The target was an Fe/B12 periplasmic-binding domain-containing protein from an unclassified Streptococcus, possibly represented here by a single domain. Its site combined strands, helices and loops, with charged and polar side chains lying beside aromatic and methionine residues. The binder was an antibody Fv.

Target sequence: MDAREAVFAENVKAKFGNQKLMYLRVTDNDIRYYAYGHFGYLYDTYHFNRAETFNPDDMFQVIDPDKLKDINPDLLIVQADSQELLENKLKNNPVWSSLKAVQNNKVIYADYSTYMLGFGIISQEAIMKQISDEWGLN

Starting design: VH: QVQLQESGPGLVKPSETLSLTCAVSGYSIRSGFFWGWIRQPPGKGLEWIGSIDLRGRTYYNPSLKSRVTISVDTSKNQFSLKLSSVTAADTAVYYCAGITEPDDPFDNWGQGTLVTVSS VL: QSVLTQPPSVSAAPGQKVTISCSGSSSNIGKNVVSWYQQLPGTAPKRLIYDSNKRASGIPDRFSGSKSGTSATLGITGLQTGDEADYYCGTWGRGLVIVFGGGTKLEIK

This is the structural model for those sequences.
Amino acid sequence: MDAREAVFAENVKAKFGNQKLMYLRVTDNDIRYYAYGHFGYLYDTYHFNRAETFNPDDMFQVIDPDKLKDINPDLLIVQADSQELLENKLKNNPVWSSLKAVQNNKVIYADYSTYMLGFGIISQEAIMKQISDEWGLN
Amino acid sequence: QVQLQESGPGLVKPSETLSLTCAVSGYSIRSGFFWGWIRQPPGKGLEWIGSIDLRGRTYYNPSLKSRVTISVDTSKNQFSLKLSSVTAADTAVYYCAGITEPDDPFDNWGQGTLVTVSS
Amino acid sequence: QSVLTQPPSVSAAPGQKVTISCSGSSSNIGKNVVSWYQQLPGTAPKRLIYDSNKRASGIPDRFSGSKSGTSATLGITGLQTGDEADYYCGTWGRGLVIVFGGGTKLEIK
């Protein structure tokens, strides 16, 4: 695993350089940004760059559409609690189509159990494979 | 299903160390976000003692911090509590608990074990 | 005493509705989700509500939760004698500590 993650991280750096990533969860209550703790593997292991300041003592930070527009990340990974929530809270908002990540087709739709709950070799391989396939790392 | 079971002495003498173990079954302890201990003195409310995360960092109630050690043994799928220098005020039901999903506090609790501090 | 403030007790008749409040601060309820726990006499706490307003598996619709600002509320409708228990709110606090309310005893008349 460590050797595969190291190669993946090198490919991320080579492909994306200074580009910035957000991981978002869409719930019926809010849109949540994650960048530390259990979700730090995107940054600490895979070497993506954080698109917004994050207090490492927080579980998540709520991001409304106006804030998301201002941040305007290059890359998005989005996990929605349901397809209806994804559409109603995020994709139907006019801000969505204005985002660089959306315009450049750099949005990955993440599975909850794989990305949010996955800590094992199988989950990490699936995550790296999806990112590689969808964003052209190989 | 996640199951948690406390074990350890039910009687501890004043000034000694209270030591409890929580066995986790039906779930890998390495897959949890936090594992922790809560106590409840007879007739009183819940008091969080502390937690340990998957990277081994510990978080303790400031009122107990100087006396608390929480640790994990992943090979045994167990985690433990040590509370030093106990007094009668430490008599309580002690619960172990887990956080197996992000964002929310404890989602799975053990049955609890009464520990009495008495001479 | 407890970081989160709950009324010590509430009471109502069978079939009625009750609400239990939980008051905190911007460093806990204000930015974190709230869980609610039921503790029946002689038992471990059982989670009723997570993510502030979602019912845990197997919890009937007559239990509901909400959050506004730095406060949270547990609602119970159609009260039954089996609902007589202690109820606790819980959330994250500053520095990833966990804080609980002092508990509310629900008495069914």
């Amino acid at each position: 695993m460590d050797a595969r993650e190291a190669v993946f991280a090198e490919n991320v750096k080579a492909k994306f350089g200074n580009q910035k990533l957000m991981y978002l969860r869409v719930t019926d209550n809010d849109i949540r940004y994650y960048a530390y703790g259990h979700f730090g593997y995107l940054y600490d292991t895979y070497h993506f760059n954080r698109a917004e300041t994050f207090n490492p003592d927080d579980m998540f930070q709520v991001i409304d559409p106006d804030k998301l527009k201002d941040i305007n990340p290059d890359l998005l990974i989005v996990q929605a609690d349901s397809q209806e929530l994804l559409e109603n809270k995020l994709k139907n908002n006019p801000v969505w189509s204005s985002l660089k990540a959306v315009q450049n087709n750099k949005v990955i739709y993440a599975d909850y159990s794989t990305y949010m709950l996955g800590f094992g070799i199988i989950s990490q391989e699936a995550i790296m494979k999806q990112i590689s396939d969808e964003w052209g790392l190989n | 299903q996640v199951q948690l079971q406390e074990s350890g002495p039910g009687l501890v003498k004043p000034s000694e160390t209270l030591s409890l173990t929580c066995a986790v079954s039906g779930y890998s302890i390495r897959s949890g976000f936090f594992w922790g201990w809560i106590r409840q003195p007879p007739g009183k409310g819940l008091e969080w003692i502390g937690s340990i995360d998957l990277r081994g960092r510990t978080y303790y109630n400031p009122s107990l911090k100087s006396r608390v050690t929480i640790s994990v043994d992943t090979s045994k799928n167990q985690f433990s509590l040590k509370l030093s220098s106990v007094t009668a005020a430490d008599t309580a039901v002690y619960y172990c608990a887990g956080i197996t999903e992000p964002d929310d506090p404890f989602d799975n609790w053990g049955q609890g074990t009464l520990v009495t501090v008495s001479s | 005493q407890s970081v989160l403030t709950q009324p010590p007790s509430v009471s109502a008749a069978p079939g009625q509705k009750v609400t239990i409040s939980c008051s905190g601060s911007s460093s806990n309820i204000g930015k974190n989700v709230v869980s609610w726990y039921q503790q029946l006499p002689g038992t471990a706490p059982k989670r009723l509500i997570y993510d502030s307003n979602k019912r845990a598996s197997g919890i009937p619709d007559r239990f509901s939760g909400s959050k506004s600002g730095t406060s949270a509320t547990l609602g119970i409708t159609g009260l039954q004698t089996g609902d007589e228990a202690d109820y606790y709110c819980g959330t994250w606090g500053r520095g990833l500590v966990i804080v609980f309310g002092g508990g509310t005893k629900l008495e069914i008349k």

Binder residues carry H: or L: for the heavy or light chain, target residues have no prefix, and numbering is sequential along each chain. All structures and binding effects, however plausible, were computed rather than measured.

Initially, H:D103 in CDR-H3 met the target's strands at R25, R32 and Y34, while the heavy chain also covered H38, M116 and F119. The light chain faced D28, N29 and the loop from D57 to F60. This design served as the current lead until a variant surpassed it.

The first variant combined L:N32W in CDR-L1 with L:D51Q in CDR-L2, and predicted affinity decreased sharply. The tryptophan gained packing against D58, M59 and F60, but H:F34 lost M59 and L:V33 lost F60, suggesting that it displaced existing contacts. Glutamine removed a like charge near D28 while reducing the salt bridge with R32 to a hydrogen bond.

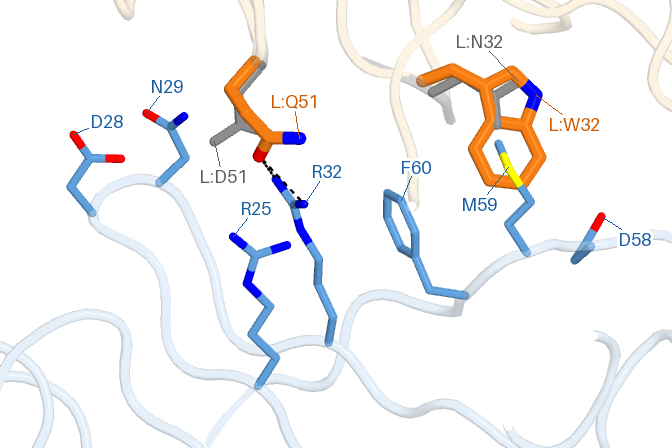
L:D51Q and L:N32W near target D28, R32, M59 and F60, with old side chains gray, new ones orange and target residues blue. Here and below, any dashes link polar atoms that lie close in one sampled model; the discussion ignores those that don't recur across predictions.

H:F33Y in CDR-H1 and H:R55W in CDR-H2 together gave a predicted gain and became the current lead. Tyrosine preserved the ring's packing on H38 and F119, and its hydroxyl allowed a hydrogen bond to the M116 backbone. Tryptophan exchanged a salt bridge with D44 for packing on G37 and H38, and H:P102 now also reached Y112. Either mutation could have supplied the benefit.

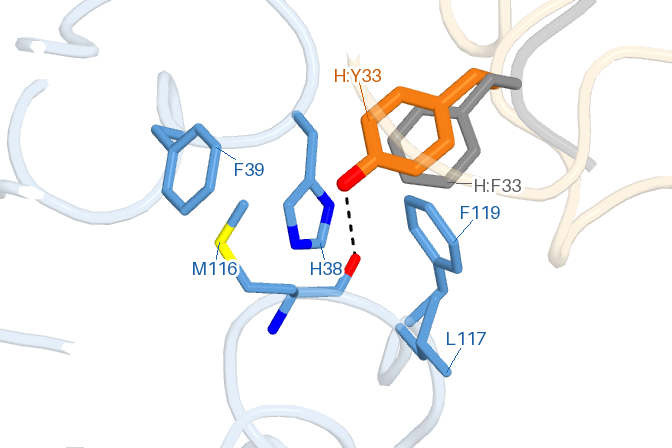
H:F33Y beside target H38, M116 and F119.

With H:L54F and H:D103W, the next variant scored far below the current lead. The complex could not be modelled reliably, so the new contacts were unknown. H:L54 had rested on F119, whereas H:D103 had formed salt bridges with R25 and R32, hydrogen-bonded to Y34 and lain against Y34 and F60. A bulky, neutral indole could not reproduce that charge pairing, a plausible cause of the loss.

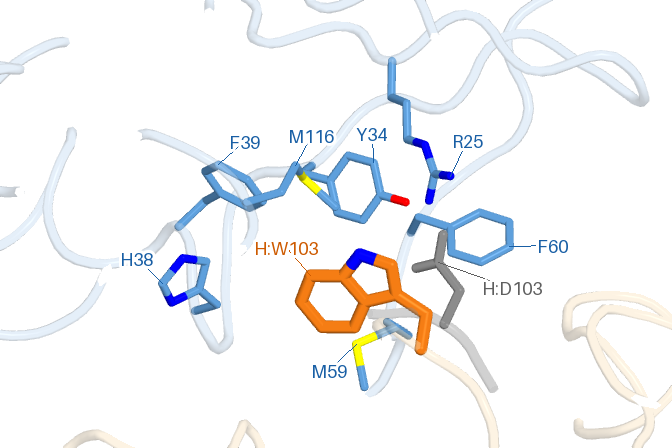
H:D103W near target R25, Y34 and F60.

Pairing H:P102V with L:K54A produced a large predicted loss. In CDR-H3, valine retained M116 but touched H38 instead of Y112, and it lacked the ring with which proline restrains a loop. In CDR-L2, alanine gave up the salt bridge with D28, and L:D51 lost its backbone hydrogen bond with N29. New packing elsewhere, including H:W55 on Y41, apparently did not compensate.

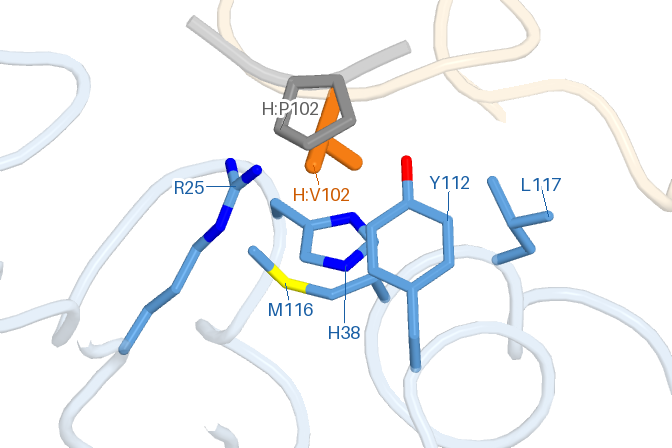
H:P102V near target H38, Y112 and M116.

The variant carrying H:P102Y and H:D103M came out far behind in the prediction. No dependable binding arrangement emerged. Both the compact proline against Y112 and M116 and the carboxylate between R25 and R32 had been removed, so a change in loop shape could not be distinguished from the loss of charge pairing.

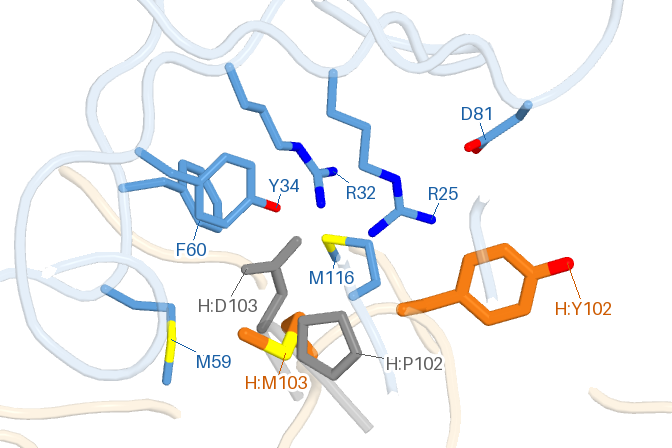
H:D103M and H:P102Y near target R25, R32, Y34 and M116.

Predicted affinity also decreased steeply with H:G32E in CDR-H1 and H:T100S in CDR-H3. These positions only grazed F119 and L117, respectively, before and after mutation. H:P102 lost its packing on Y112 and L:K31 gained some on D58, hinting at an indirect shift, but the contacts did not explain so large an effect.

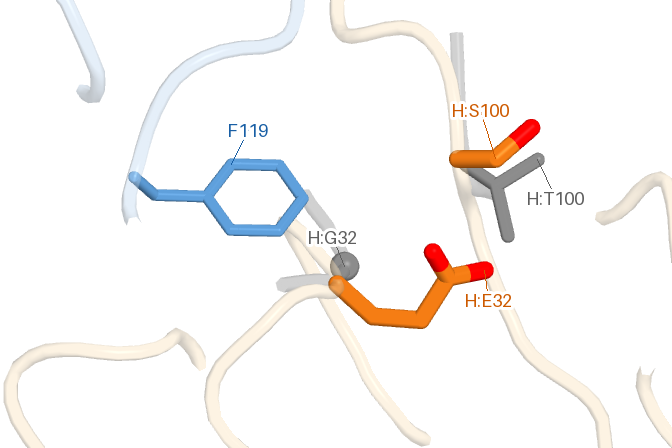
H:T100S and H:G32E with target F119.

A variant with L:V33W in CDR-L1 and L:K54R was expected to be a much weaker binder. Its placement on the target was uncertain. Arginine kept the positive charge that had paired with D28, so the likelier problem was fitting a tryptophan where a small valine had met F60.

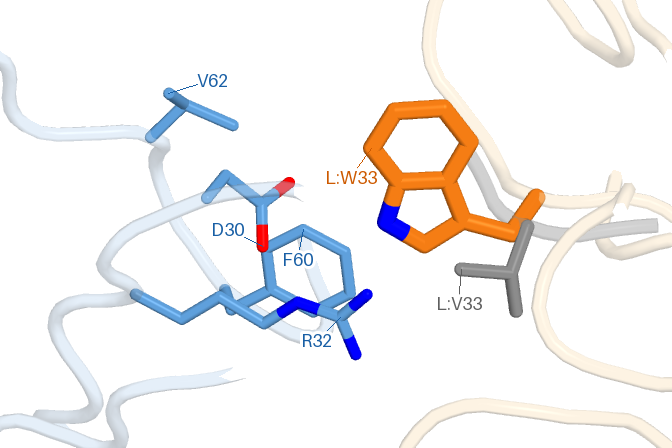
L:V33W near target R32 and F60.

The reversion H:Y33F, accompanied by L:G95L in CDR-L3, scored below the current lead. Phenylalanine still lay against H38 and F119 and added L117, but could not hydrogen-bond to the M116 backbone. Leucine pressed against the charged D57, which glycine had scarcely reached. The result was consistent with a useful tyrosine hydroxyl, although the leucine may also have cost something.

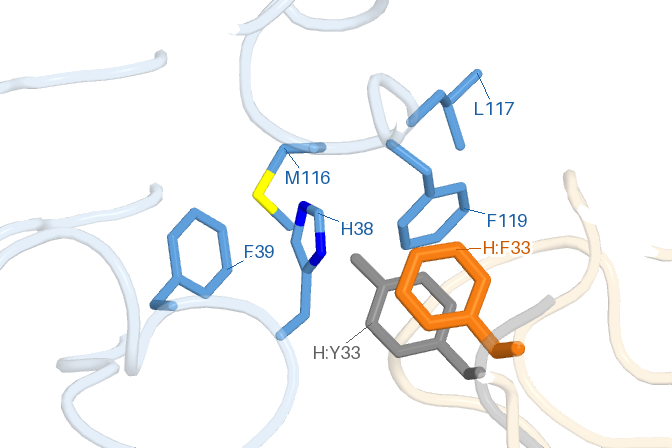
H:Y33F beside target H38, M116, L117 and F119.

For H:G32A with H:L54N in CDR-H2, predicted affinity increased, and both were carried forward in the current lead. Alanine, like glycine, only brushed F119, while asparagine packed on that ring as leucine had. These contacts did not account for the gain. Alanine may have steadied CDR-H1, or a polar side chain may have suited the interface edge.

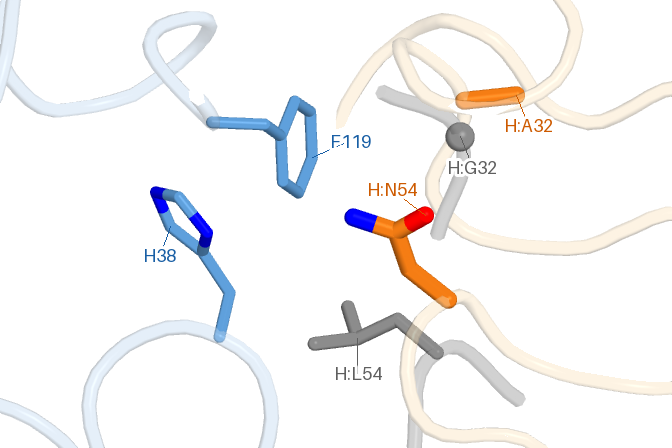
H:L54N and H:G32A near target H38 and F119.

Two CDR-L2 mutations, L:D51S and L:N53T, came out behind this new lead in the prediction. Serine removed the like charge near D28, but also the salt bridge with R32 and the hydrogen bonding to N29. Threonine lost the asparagine's own bond to N29, and L:V33 left F60. Despite added contacts elsewhere, the polar network seemed to be worth more than relief from repulsion.

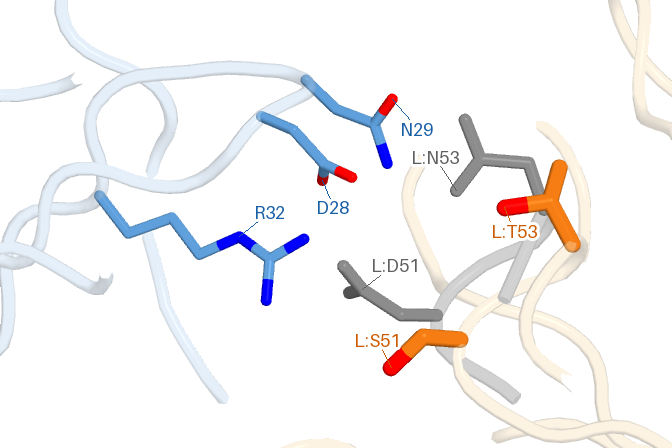
L:D51S and L:N53T near target D28, N29 and R32.

Introducing H:S31D in CDR-H1 together with H:T100Y led to a predicted loss. The old and new side chains alike made only glancing contact, with F119 at H:31 and L117 at H:100. Neither the charge nor the ring gained a partner, and the contacts offered no clear reason for the decline.

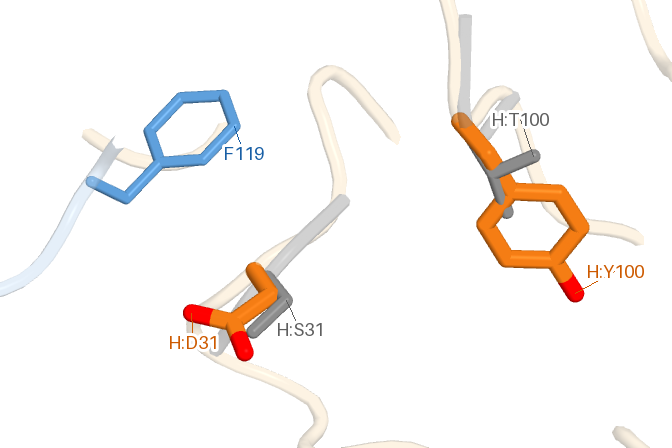
H:S31D and H:T100Y with target F119.

H:F34L in CDR-H1, combined with H:P102I, scored well below the current lead. Leucine did not maintain the phenylalanine's contact with M59, although H:Y33 now reached that residue. Isoleucine kept M116 and added Y34, H38 and F39, but lost Y112. The hydrogen bond from H:Y33 to M116 also disappeared, as did one between L:D51 and N29, suggesting that the extra packing came at the expense of the wider fit.

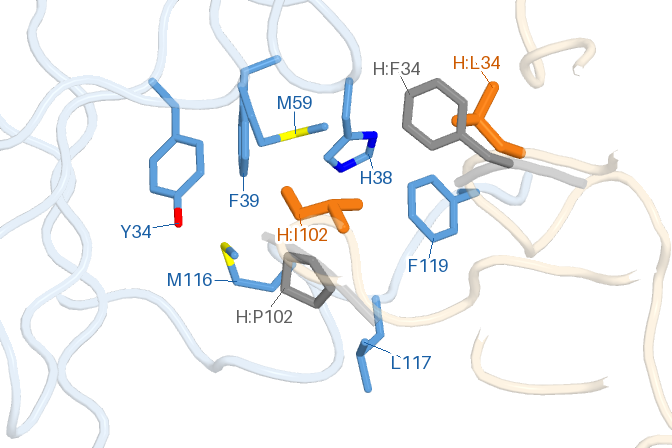
H:P102I and H:F34L near target Y34, H38, F39, M59 and M116.

A large predicted loss followed from H:P102L with L:N32I. The model found no convincing way to seat this variant. L:N32 had been only marginally in contact with M59, whereas the proline had packed on Y112 and M116. Its replacement was again the natural suspect, though the light-chain mutation could not be excluded.

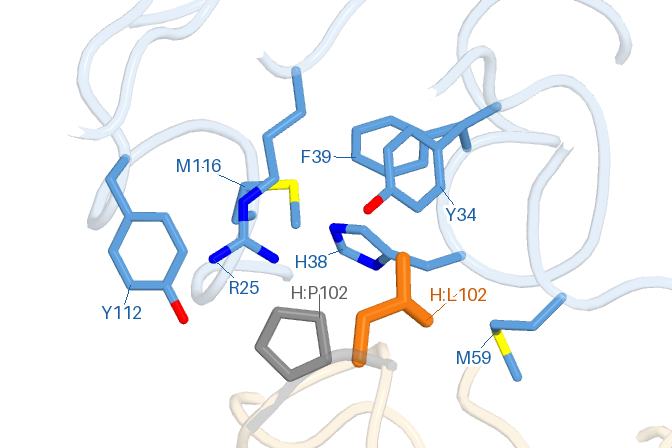
H:P102L near target H38, Y112 and M116.

H:W55D with L:G95D left predicted affinity essentially unchanged, and the current lead was retained. The heavy-chain aspartate gave up packing on G37 and H38, merely skimming G37, while the light-chain aspartate placed a like charge near D57. Unless the mutations offset each other, both positions were tolerant, which would favor H:F33Y as the source of the earlier gain made alongside H:R55W.

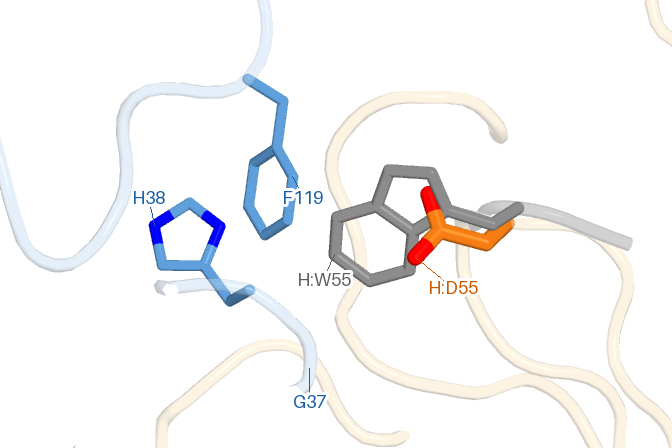
H:W55D near target G37 and H38.

The best design overall carried H:G32A, H:F33Y, H:L54N and H:R55W, with an unchanged light chain. It had a confidently modelled interface and was expected to be a much stronger binder than the starting design.

Final design: VH: QVQLQESGPGLVKPSETLSLTCAVSGYSIRSAYFWGWIRQPPGKGLEWIGSIDNWGRTYYNPSLKSRVTISVDTSKNQFSLKLSSVTAADTAVYYCAGITEPDDPFDNWGQGTLVTVSS VL: QSVLTQPPSVSAAPGQKVTISCSGSSSNIGKNVVSWYQQLPGTAPKRLIYDSNKRASGIPDRFSGSKSGTSATLGITGLQTGDEADYYCGTWGRGLVIVFGGGTKLEIK

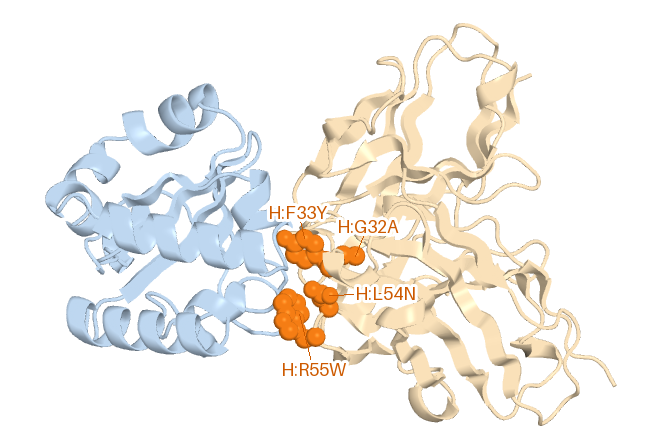
The whole final complex, with the target pale blue, the binder pale orange and side chains that differ from the start shown as orange spheres.

Because mutations were always paired, the preferences of individual positions remained inferences. The predictions favored an aspartate at H:103 to engage R25, R32 and Y34, preceded by proline at H:102 against Y112 and M116. They favored tyrosine at H:33, covering H38 and F119 while bonding to the M116 backbone, with phenylalanine at H:34 on M59 and a compact valine at L:33 on F60. In CDR-L2, the preferred set was L:D51, L:N53 and L:K54, complementing R32, N29 and D28. L:K31 on D58, L:W92 on M59 and L:L96 on D57 and M59 completed the interface but were never varied.

At the edge, the predictions favored alanine at H:32 together with asparagine at H:54, while H:55 appeared permissive. They argued against replacing the CDR-H3 proline or aspartate, removing the charge at L:51, or crowding M59 and F60 with bulky CDR-L1 side chains. Added hydrophobic packing did not yield a predicted gain when it came with the loss of the central salt bridges or hydrogen bonds.